User: The target is a SigE family RNA polymerase sigma factor from Micromonosporaceae, possibly just one domain of it, and the binder is a nanobody.

Target: MTFEEYVHARGAALVRFARLLTGDDHRADDLVQEVLAKAYVRWRRISSADRPDVYVRRMLVNGNTSWWRRRSNRELSVAEVADRPSGADLGTNASERDFMWRLVTRLPPRQRAVLVLRYYEDLDDATIAEILDCSPVTVRTTALRALAILRDRYRAFEPIMGGNRD

Starting binder: QVQLQESGGGLVQAGGSLRLSCAASGSTLSNYGMGWYRQAPGKQRELLASINVFGITKYADSVKDRFTISRDNAKNTVYLQINSLKPEDTAVYYCNSERLLSGPGEGGYWGQGTQVTVSS

This is the structural model for those sequences.
Amino acid sequence: MTFEEYVHARGAALVRFARLLTGDDHRADDLVQEVLAKAYVRWRRISSADRPDVYVRRMLVNGNTSWWRRRSNRELSVAEVADRPSGADLGTNASERDFMWRLVTRLPPRQRAVLVLRYYEDLDDATIAEILDCSPVTVRTTALRALAILRDRYRAFEPIMGGNRD
Amino acid sequence: QVQLQESGGGLVQAGGSLRLSCAASGSTLSNYGMGWYRQAPGKQRELLASINVFGITKYADSVKDRFTISRDNAKNTVYLQINSLKPEDTAVYYCNSERLLSGPGEGGYWGQGTQVTVSS
Repeated sequence: MTFEEYVHARGAALVRFARLLTGDDHRADDLVQEVLAKAYVRWRRISSADRPDVYVRRMLVNGNTSWWRRRSNRELSVAEVADRPSGADLGTNASERDFMWRLVTRLPPRQRAVLVLRYYEDLDDATIAEILDCSPVTVRTTALRALAILRDRYRAFEPIMGGNRD
Repeated sequence: QVQLQESGGGLVQAGGSLRLSCAASGSTLSNYGMGWYRQAPGKQRELLASINVFGITKYADSVKDRFTISRDNAKNTVYLQINSLKPEDTAVYYCNSERLLSGPGEGGYWGQGTQVTVSS
């Protein structure tokens, strides 16, 4: 896979991940641009790895390492995580999907990243641990904590958020 | 990757009941929202019932008094109990699993479907 092919296939997903990671669209765009420039220079090494996408995502996390150590309680902007709804979702609850994204974007950054990687990107916990530079046990405990918060907020907010009666 | 297999369909007389099963392999269903859909020939696939990651259920108005979705995490299986069946319930029934988070147009994982035929 060439670098150009990789960027065409994965670029949108990397930007979405960076937005959740940084909580700021301008920082996300700058981070992705910086990481892709570095990946281009090293593409022979990266493309020879078992999972080049894991490598690039780890570069994003490392480029934003100050978020994990120094920043406290910075919340992500809700409006910028939701993609434009297409209305083409057959049989899915579009308002529930948007509601779930709203709940996740209000989580602390580490919890957001774990849930997005696990439930949106469908990665296993070992892979997530590699990306986030932590243990699989830490991924599991972070996910459990985040899901408990989501459950409580889902039950508290569902009548308000999904309560459009006729 | 999740693989889903429906079973429990068949031919049944009007007024009868069936229990449809959706068994999963490759992942734990408790991490997913699950739904049951049906599609009659020439019609669009319609959502009948769903159960989310937190166990909260929702039903289409057309079936909410007759159909019941449930989940057995120990067996990694989701069920649809379909009662008081009518000829218009004749369709292929599908289960679907959805990640907690999905984008527009992302449908999740689908089973192959099981035929339910209701005779008068």

Where do they meet?

Reply: At a largely helical site, where the target's hydrophobic Met100, Trp101, Tyr119, Tyr120 and Tyr154 lie among charged residues. All structures and binding effects here are computed predictions, not measurements. Numbering is sequential along each chain, without an antibody scheme. The template is the best binder so far, initially this one.

User: Would changing binder Asn31 to Ser, Arg99 to Gln and Pro104 to Ile likely compromise its hold?

Reply: Yes, likely severely. In the template, Asn31 in CDR1 and Arg99 in CDR3 rest against target Tyr119, and Arg99 also meets target Asp122 and hydrogen-bonds to the backbone of target Tyr120. Losing the positive charge may matter, but this candidate cannot be placed reliably, so its contacts are unknown.

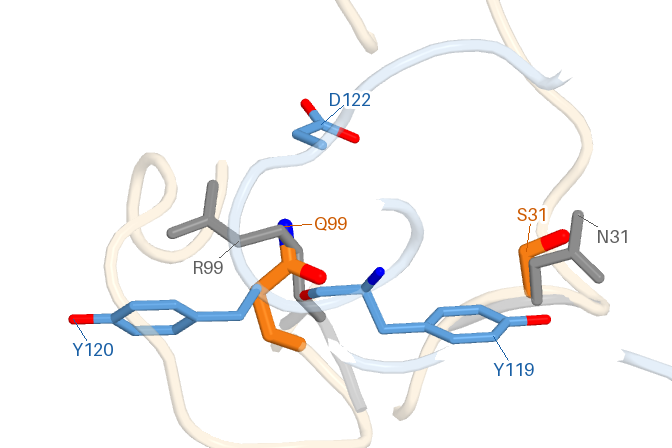
Arg99 to Gln and Asn31 to Ser, overlaid on the template's pose near target Tyr119, Tyr120 and Asp122, with old side chains gray, new ones orange and target residues blue. Dashes in these pictures mark polar contacts in a single prediction; some don't hold up in repeat predictions, and the text doesn't count them.

User: Are Tyr32 to Ile, Leu101 to Ile and Pro104 to Ile likely to strengthen binding?

Reply: No, they probably weaken it greatly, and no dependable complex emerges. Isoleucine cannot supply binder Tyr32's hydrogen bond to target Asp122, and its branching may suit the hydrophobic pocket around binder Leu101 less well.

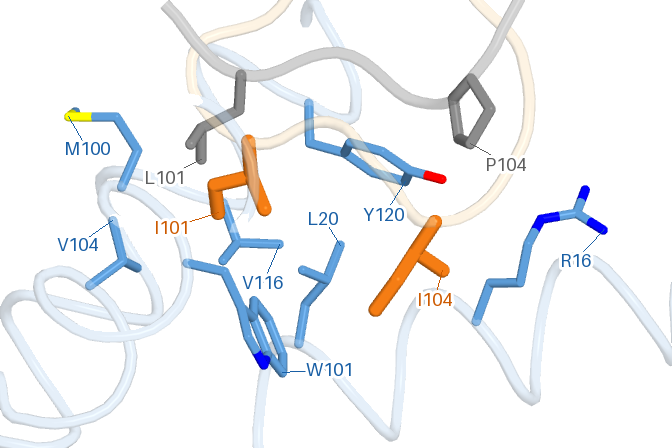
Leu101 to Ile and Pro104 to Ile, with target Trp101, Val104 and Tyr120.

User: Do Tyr32 to Gln, Arg99 to Tyr and Gly103 to Ala compromise binding relative to the template?

Reply: Yes, the predicted loss is large. The candidate's position is uncertain, but both binder residues that meet target Asp122 change at once, which plausibly loosens that edge.

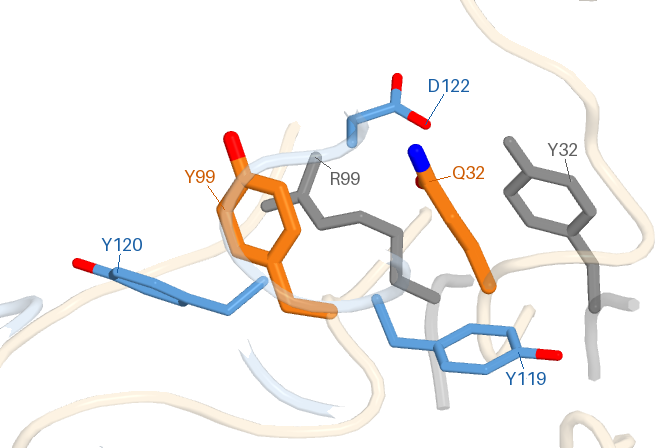
Arg99 to Tyr and Tyr32 to Gln, with target Tyr119, Tyr120 and Asp122.

User: Would a candidate with Lys58 to Phe, Leu101 to Trp and Pro104 to Trp bind less well?

Reply: Yes, far less well in the prediction, with no settled placement. Phenylalanine cannot form the salt bridges from CDR2's Lys58 to target Glu96 and Glu158, and tryptophan may overfill binder Leu101's pocket.

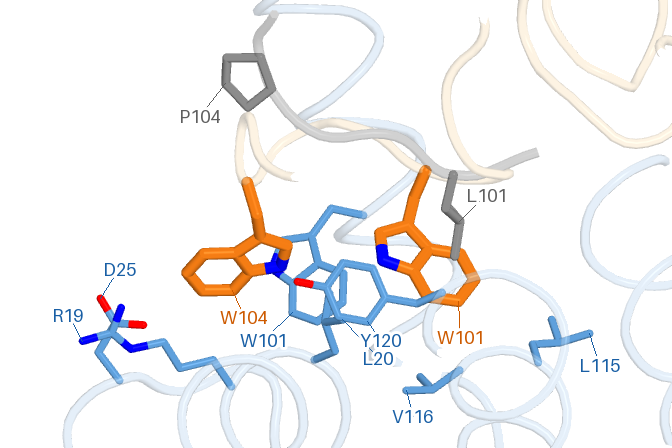
Leu101 to Trp and Pro104 to Trp, with target Leu20, Trp101 and Tyr120.

User: What is the expected affinity change for Ile56 to Pro, Leu100 to Phe and Glu106 to Ile?

Reply: A large decrease. Binder Ile56 lies against target Tyr154 and Arg155, and binder Leu100 against target Met100 and Tyr119. Proline could distort CDR2, or the rigid ring could crowd CDR3, but there is no trustworthy geometry to decide.

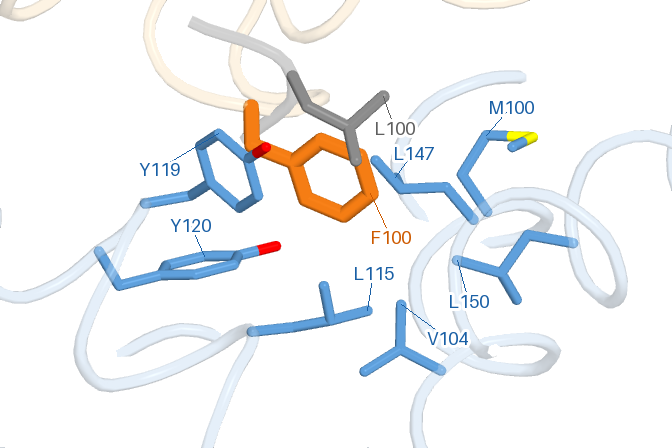
Leu100 to Phe, with target Met100, Tyr119 and Leu150.

User: Would the nanobody bind better or worse after Tyr32 to Leu, Leu100 to Ile and Ser102 to Arg?

Reply: Much worse, as modelled, and its orientation is unresolved. Leucine lacks the hydroxyl that binder Tyr32 offers target Asp122. Bulky arginine might also disturb the backbone hydrogen bond from binder Ser102 to target Trp101.

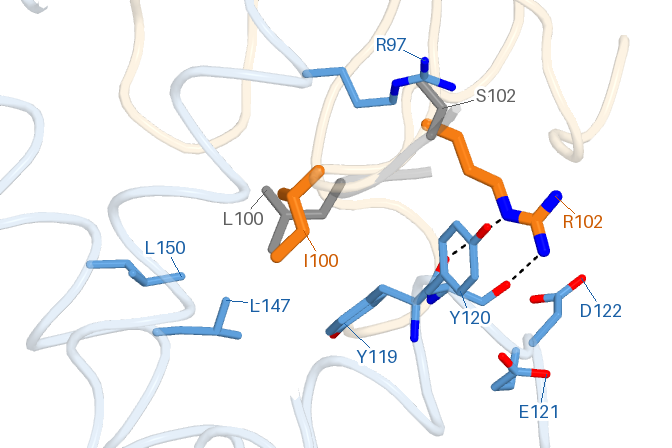
Leu100 to Ile and Ser102 to Arg, with target Arg97, Tyr119 and Tyr120.

User: Would Thr28 to Ser, Arg99 to His and Leu101 to Phe likely compromise the binder's hold?

Reply: Yes, they likely weaken it. His99 still touches target Asp122 but loses target Tyr119 and the bond to Tyr120's backbone, while Phe101 keeps leucine's partners except target Val116. Binder Ser102 loses its hydrogen bond, and a new salt bridge from binder Glu106 to target Arg97 apparently fails to compensate. Binder position 28 has no lasting contact either way.

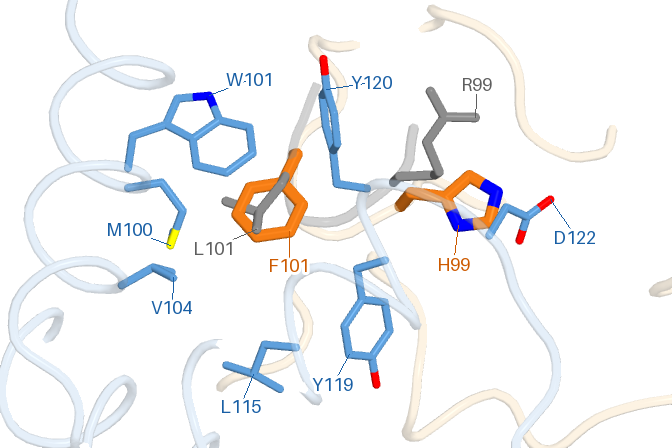
Leu101 to Phe and Arg99 to His, with target Trp101, Tyr119, Tyr120 and Asp122.

User: Are Asn31 to Met, Leu101 to Tyr and Gly105 to Arg likely to strengthen binding?

Reply: No, they probably weaken it sharply. Tyrosine would bring bulk and a polar hydroxyl into binder Leu101's greasy pocket, though without a credible bound structure the cause stays open.

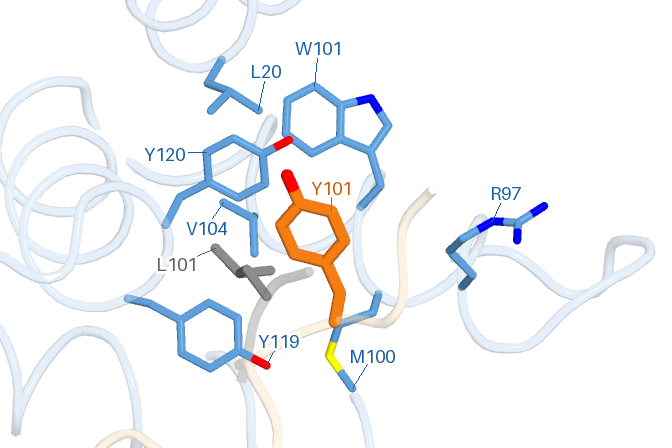
Leu101 to Tyr, with target Met100, Trp101 and Val104.

User: Do Leu100 to Met, Leu101 to Val and Gly103 to Leu compromise binding relative to the template?

Reply: No, they are a predicted improvement, and this candidate becomes the template. The binder's flexible Met100 keeps target Met100 and Tyr119 and extends to Leu115, Leu147 and Leu150. The smaller Val101 trades target Met100, Trp101 and Tyr119 for Leu20 and Leu115. Where glycine only grazes the target, Leu103 settles against target Arg16, Arg19 and Leu20.

Nearby, binder Pro104 meets target Trp101 and binder Glu106 hydrogen-bonds to target Tyr120, although binder Arg99 loses some packing and Ser102 its hydrogen bond. Broader hydrophobic coverage probably explains the gain, but no single replacement can be credited.

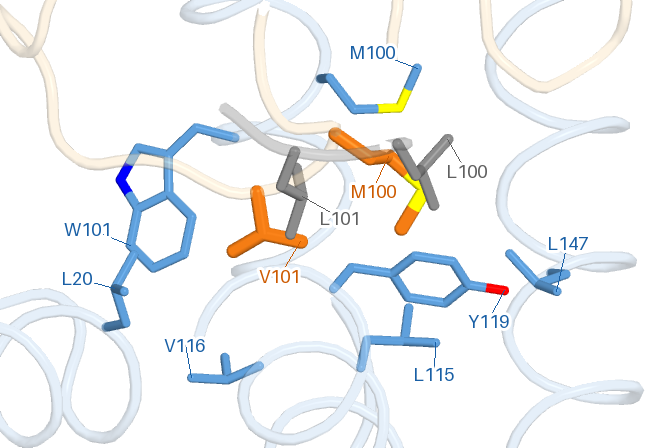
Leu101 to Val and Leu100 to Met, with target Leu20, Leu115, Tyr119 and Leu147.

User: Would a candidate with Ser50 to Asn, Phe54 to Tyr and Arg99 to Gly bind less well than this new template?

Reply: Yes, a steep drop is predicted, with no clear binding mode. Glycine removes binder Arg99's salt bridge to target Asp122. An added hydroxyl may also sit poorly where binder Phe54 nestles among target Met100, Leu150 and Arg151.

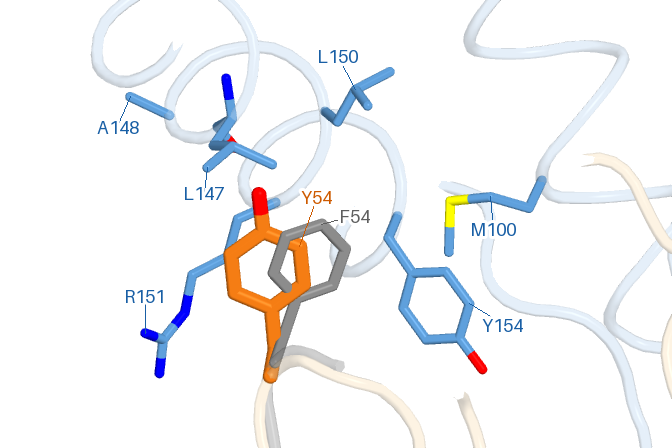
Phe54 to Tyr, overlaid on the template's pose near target Met100, Leo150 and Arg151.

User: What affinity change is expected for Phe54 to Ser, Lys58 to Gln and Gly105 to Ser?

Reply: A large decrease. Binder Lys58 and Gly105 only brush the target in this template, so losing Phe54's hydrophobic ring is a natural suspect, though the new arrangement is too uncertain to confirm it.

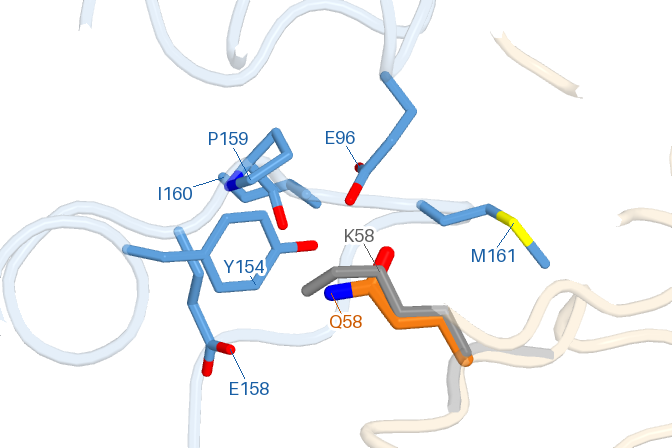
Lys58 to Gln, overlaid on the template's pose near target Glu96, Tyr154 and Glu158.

User: Would binding be better or worse after Leu103 to Glu, Gly105 to His and Glu106 to Asn?

Reply: Far worse, by prediction. Glu103 keeps target Arg16 and gains a backbone hydrogen bond to target Arg97, but loses Arg19 and Leu20, suggesting that this patch prefers a nonpolar partner despite its arginines. Asn106 gives up glutamate's salt bridge to target Arg16 and hydrogen bond to target Tyr120. His105, like glycine, hardly engages.

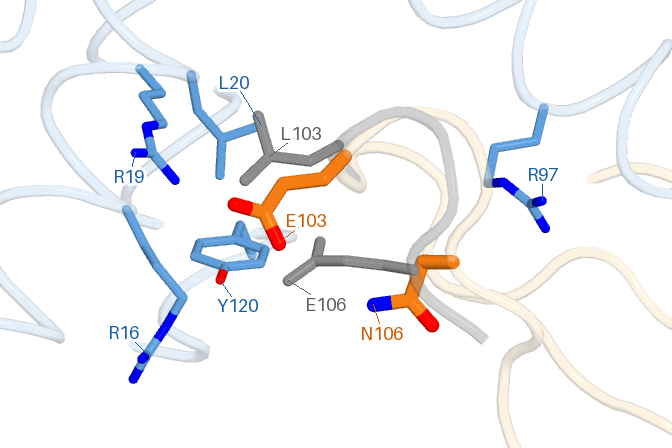
Leu103 to Glu and Glu106 to Asn, with target Arg16, Arg19, Leu20 and Tyr120.

User: Would Ser50 to Tyr, Asn52 to Val and Ser102 to Leu likely compromise the hold?

Reply: Unlikely; it would probably tighten, and this candidate becomes the template. Binder Ser50 has no stable partner, whereas Tyr50 lies against target Asn93, Glu96, Tyr154, Pro159 and Met161 and hydrogen-bonds to Tyr154. Val52 exchanges asparagine's hydrogen bond to target Glu96 for nonpolar contact with target Tyr154, and Leu102, like serine, rests on target Arg97.

Binder Tyr37, Val53 and Lys58 also gain contacts, while Val101 loses some. The aromatic ring plausibly fills unused space beside CDR2, but its effect is not isolated.

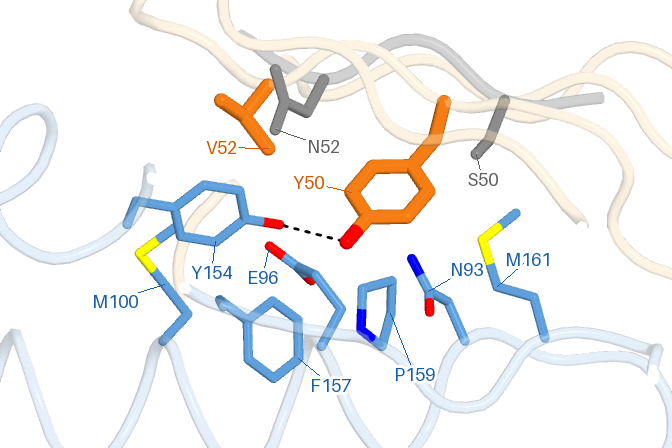
Ser50 to Tyr and Asn52 to Val, with target Asn93, Glu96, Tyr154 and Met161.

User: Are Asn31 to Ser, Phe54 to His and Tyr59 to Trp likely to strengthen binding?

Reply: No, they probably weaken it greatly, leaving no convincing fit. Binder Tyr59 is peripheral, but Asn31 touches target Tyr119, and polar histidine may substitute poorly for Phe54 against target Met100, Leu150, Arg151 and Tyr154.

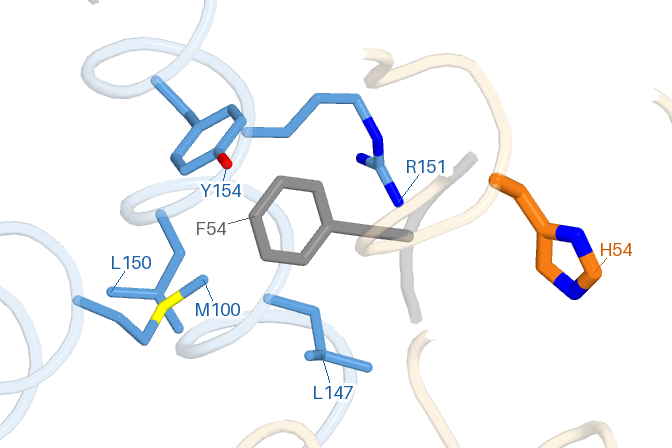
Phe54 to His, overlaid on the template's pose near target Met100, Leu150 and Tyr154.

User: Do Tyr59 to Asp, Arg99 to Tyr and Leu103 to Lys compromise binding?

Reply: Yes, heavily, according to the prediction. The new contacts are undetermined, but tyrosine cannot keep the salt bridge to target Asp122, and lysine might be repelled by target Arg16 and Arg19.

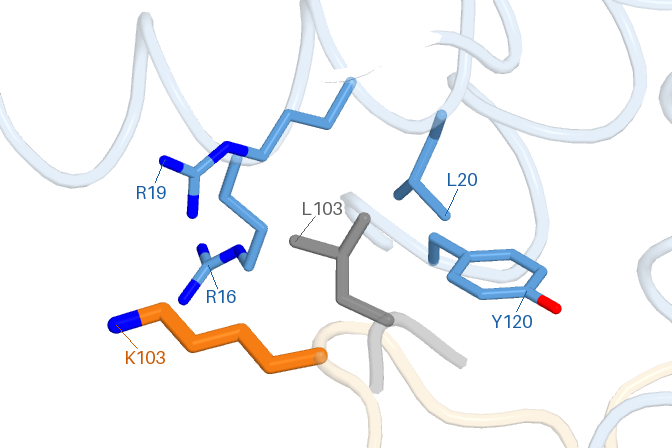
Leu103 to Lys, with target Arg16, Arg19 and Leu20.

User: Would a candidate with Ile56 to Tyr, Val101 to Leu and Glu106 to Gln bind less well?

Reply: Yes, it is expected to bind far less well, and it finds no reliable position. Tyrosine may crowd binder Ile56's place beside target Tyr154, and glutamine may alter the bond to target Tyr120. Leucine fits position 101 in the starting binder, so the contacts offer no clear explanation.

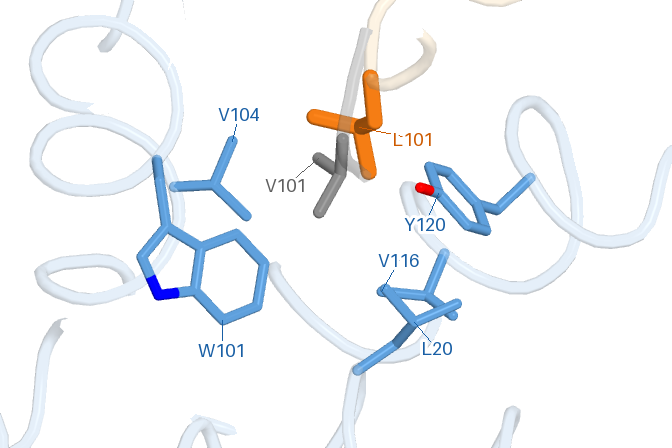
Val101 to Leu, with target Leu20, Trp101 and Val104.

User: What is the expected affinity change for Tyr50 to Gln, Arg99 to Gly and Leu103 to Tyr?

Reply: A large decrease, with no well-defined complex. The binder loses its ring beside target Tyr154, its charge beside target Asp122 and its aliphatic contact with target Leu20, any of which could contribute.

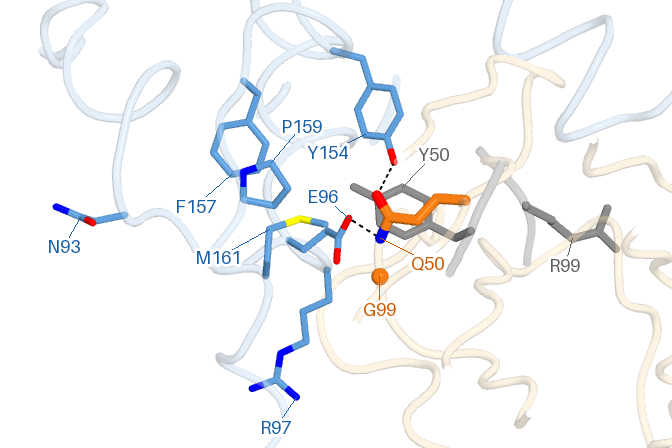
Tyr50 to Gln and Arg99 to Gly, with target Asn93, Glu96 and Tyr154.

User: Would the nanobody bind better or worse after Tyr50 to Ser, Glu98 to Leu and Met100 to Leu?

Reply: Much worse, as computed. Ser50 only skims target Glu96 and Tyr154, Leu98 forfeits a salt bridge to target Arg97, and Leu100 no longer reaches target Leu115. The binder's framework residues Tyr37 and Leu47 also lose target Thr92 and Asn93. New contacts from binder Val101 and Pro104 apparently cannot offset this.

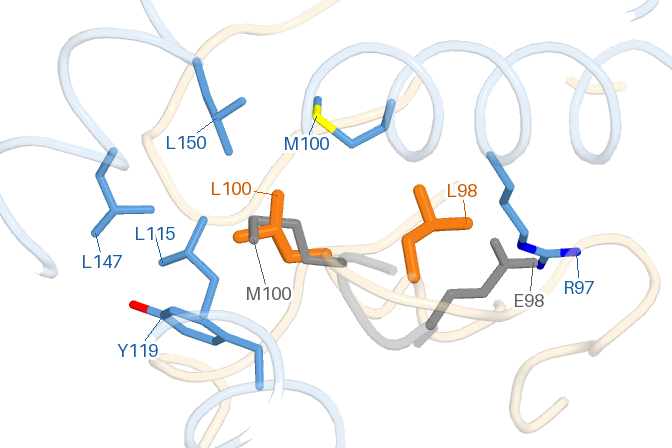
Binder Met100 to Leu and Glu98 to Leu, with target Arg97, Leu115 and Tyr119.

User: Which design comes out best?

Reply: The template carrying Ser50 to Tyr, Asn52 to Val, Leu100 to Met, Leu101 to Val, Ser102 to Leu and Gly103 to Leu, which is predicted to bind far better than the start.

Its sequence: QVQLQESGGGLVQAGGSLRLSCAASGSTLSNYGMGWYRQAPGKQRELLAYIVVFGITKYADSVKDRFTISRDNAKNTVYLQINSLKPEDTAVYYCNSERMVLLPGEGGYWGQGTQVTVSS

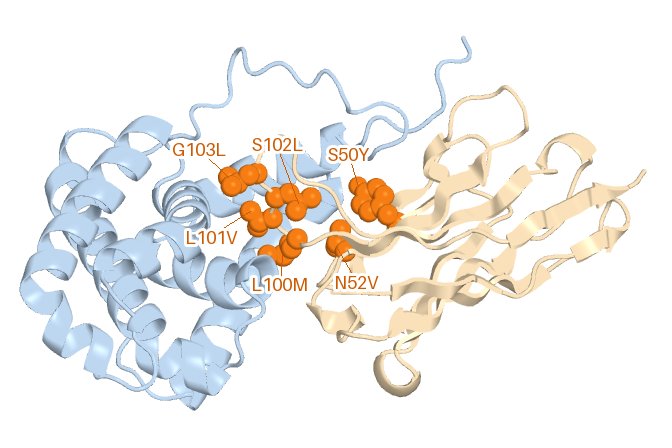
The whole final complex, with the target pale blue, the binder pale orange and side chains that differ from the start as orange spheres.

User: What does this target want from a binder?

Reply: The predictions favor broad hydrophobic contact from two loops. In CDR3, that means flexible Met100 reaching target Leu115 and Leu150, compact Val101 beside target Val104, and aliphatic Leu103 against target Arg16, Arg19 and Leu20. In CDR2, it means aromatic Tyr50 and Phe54 with aliphatic Val52 and Ile56, all around target Tyr154.

At the rim, they favor matched polar partners: binder Arg99 and Tyr32 for target Asp122, binder Glu98 for target Arg97, and binder Glu106 for target Tyr120.

They disfavor candidates with aromatic residues at binder position 101, charges at 103, more polar residues at 54, or the loss of Arg99 or Tyr32. Because the replacements come in groups, each of these preferences remains an inference.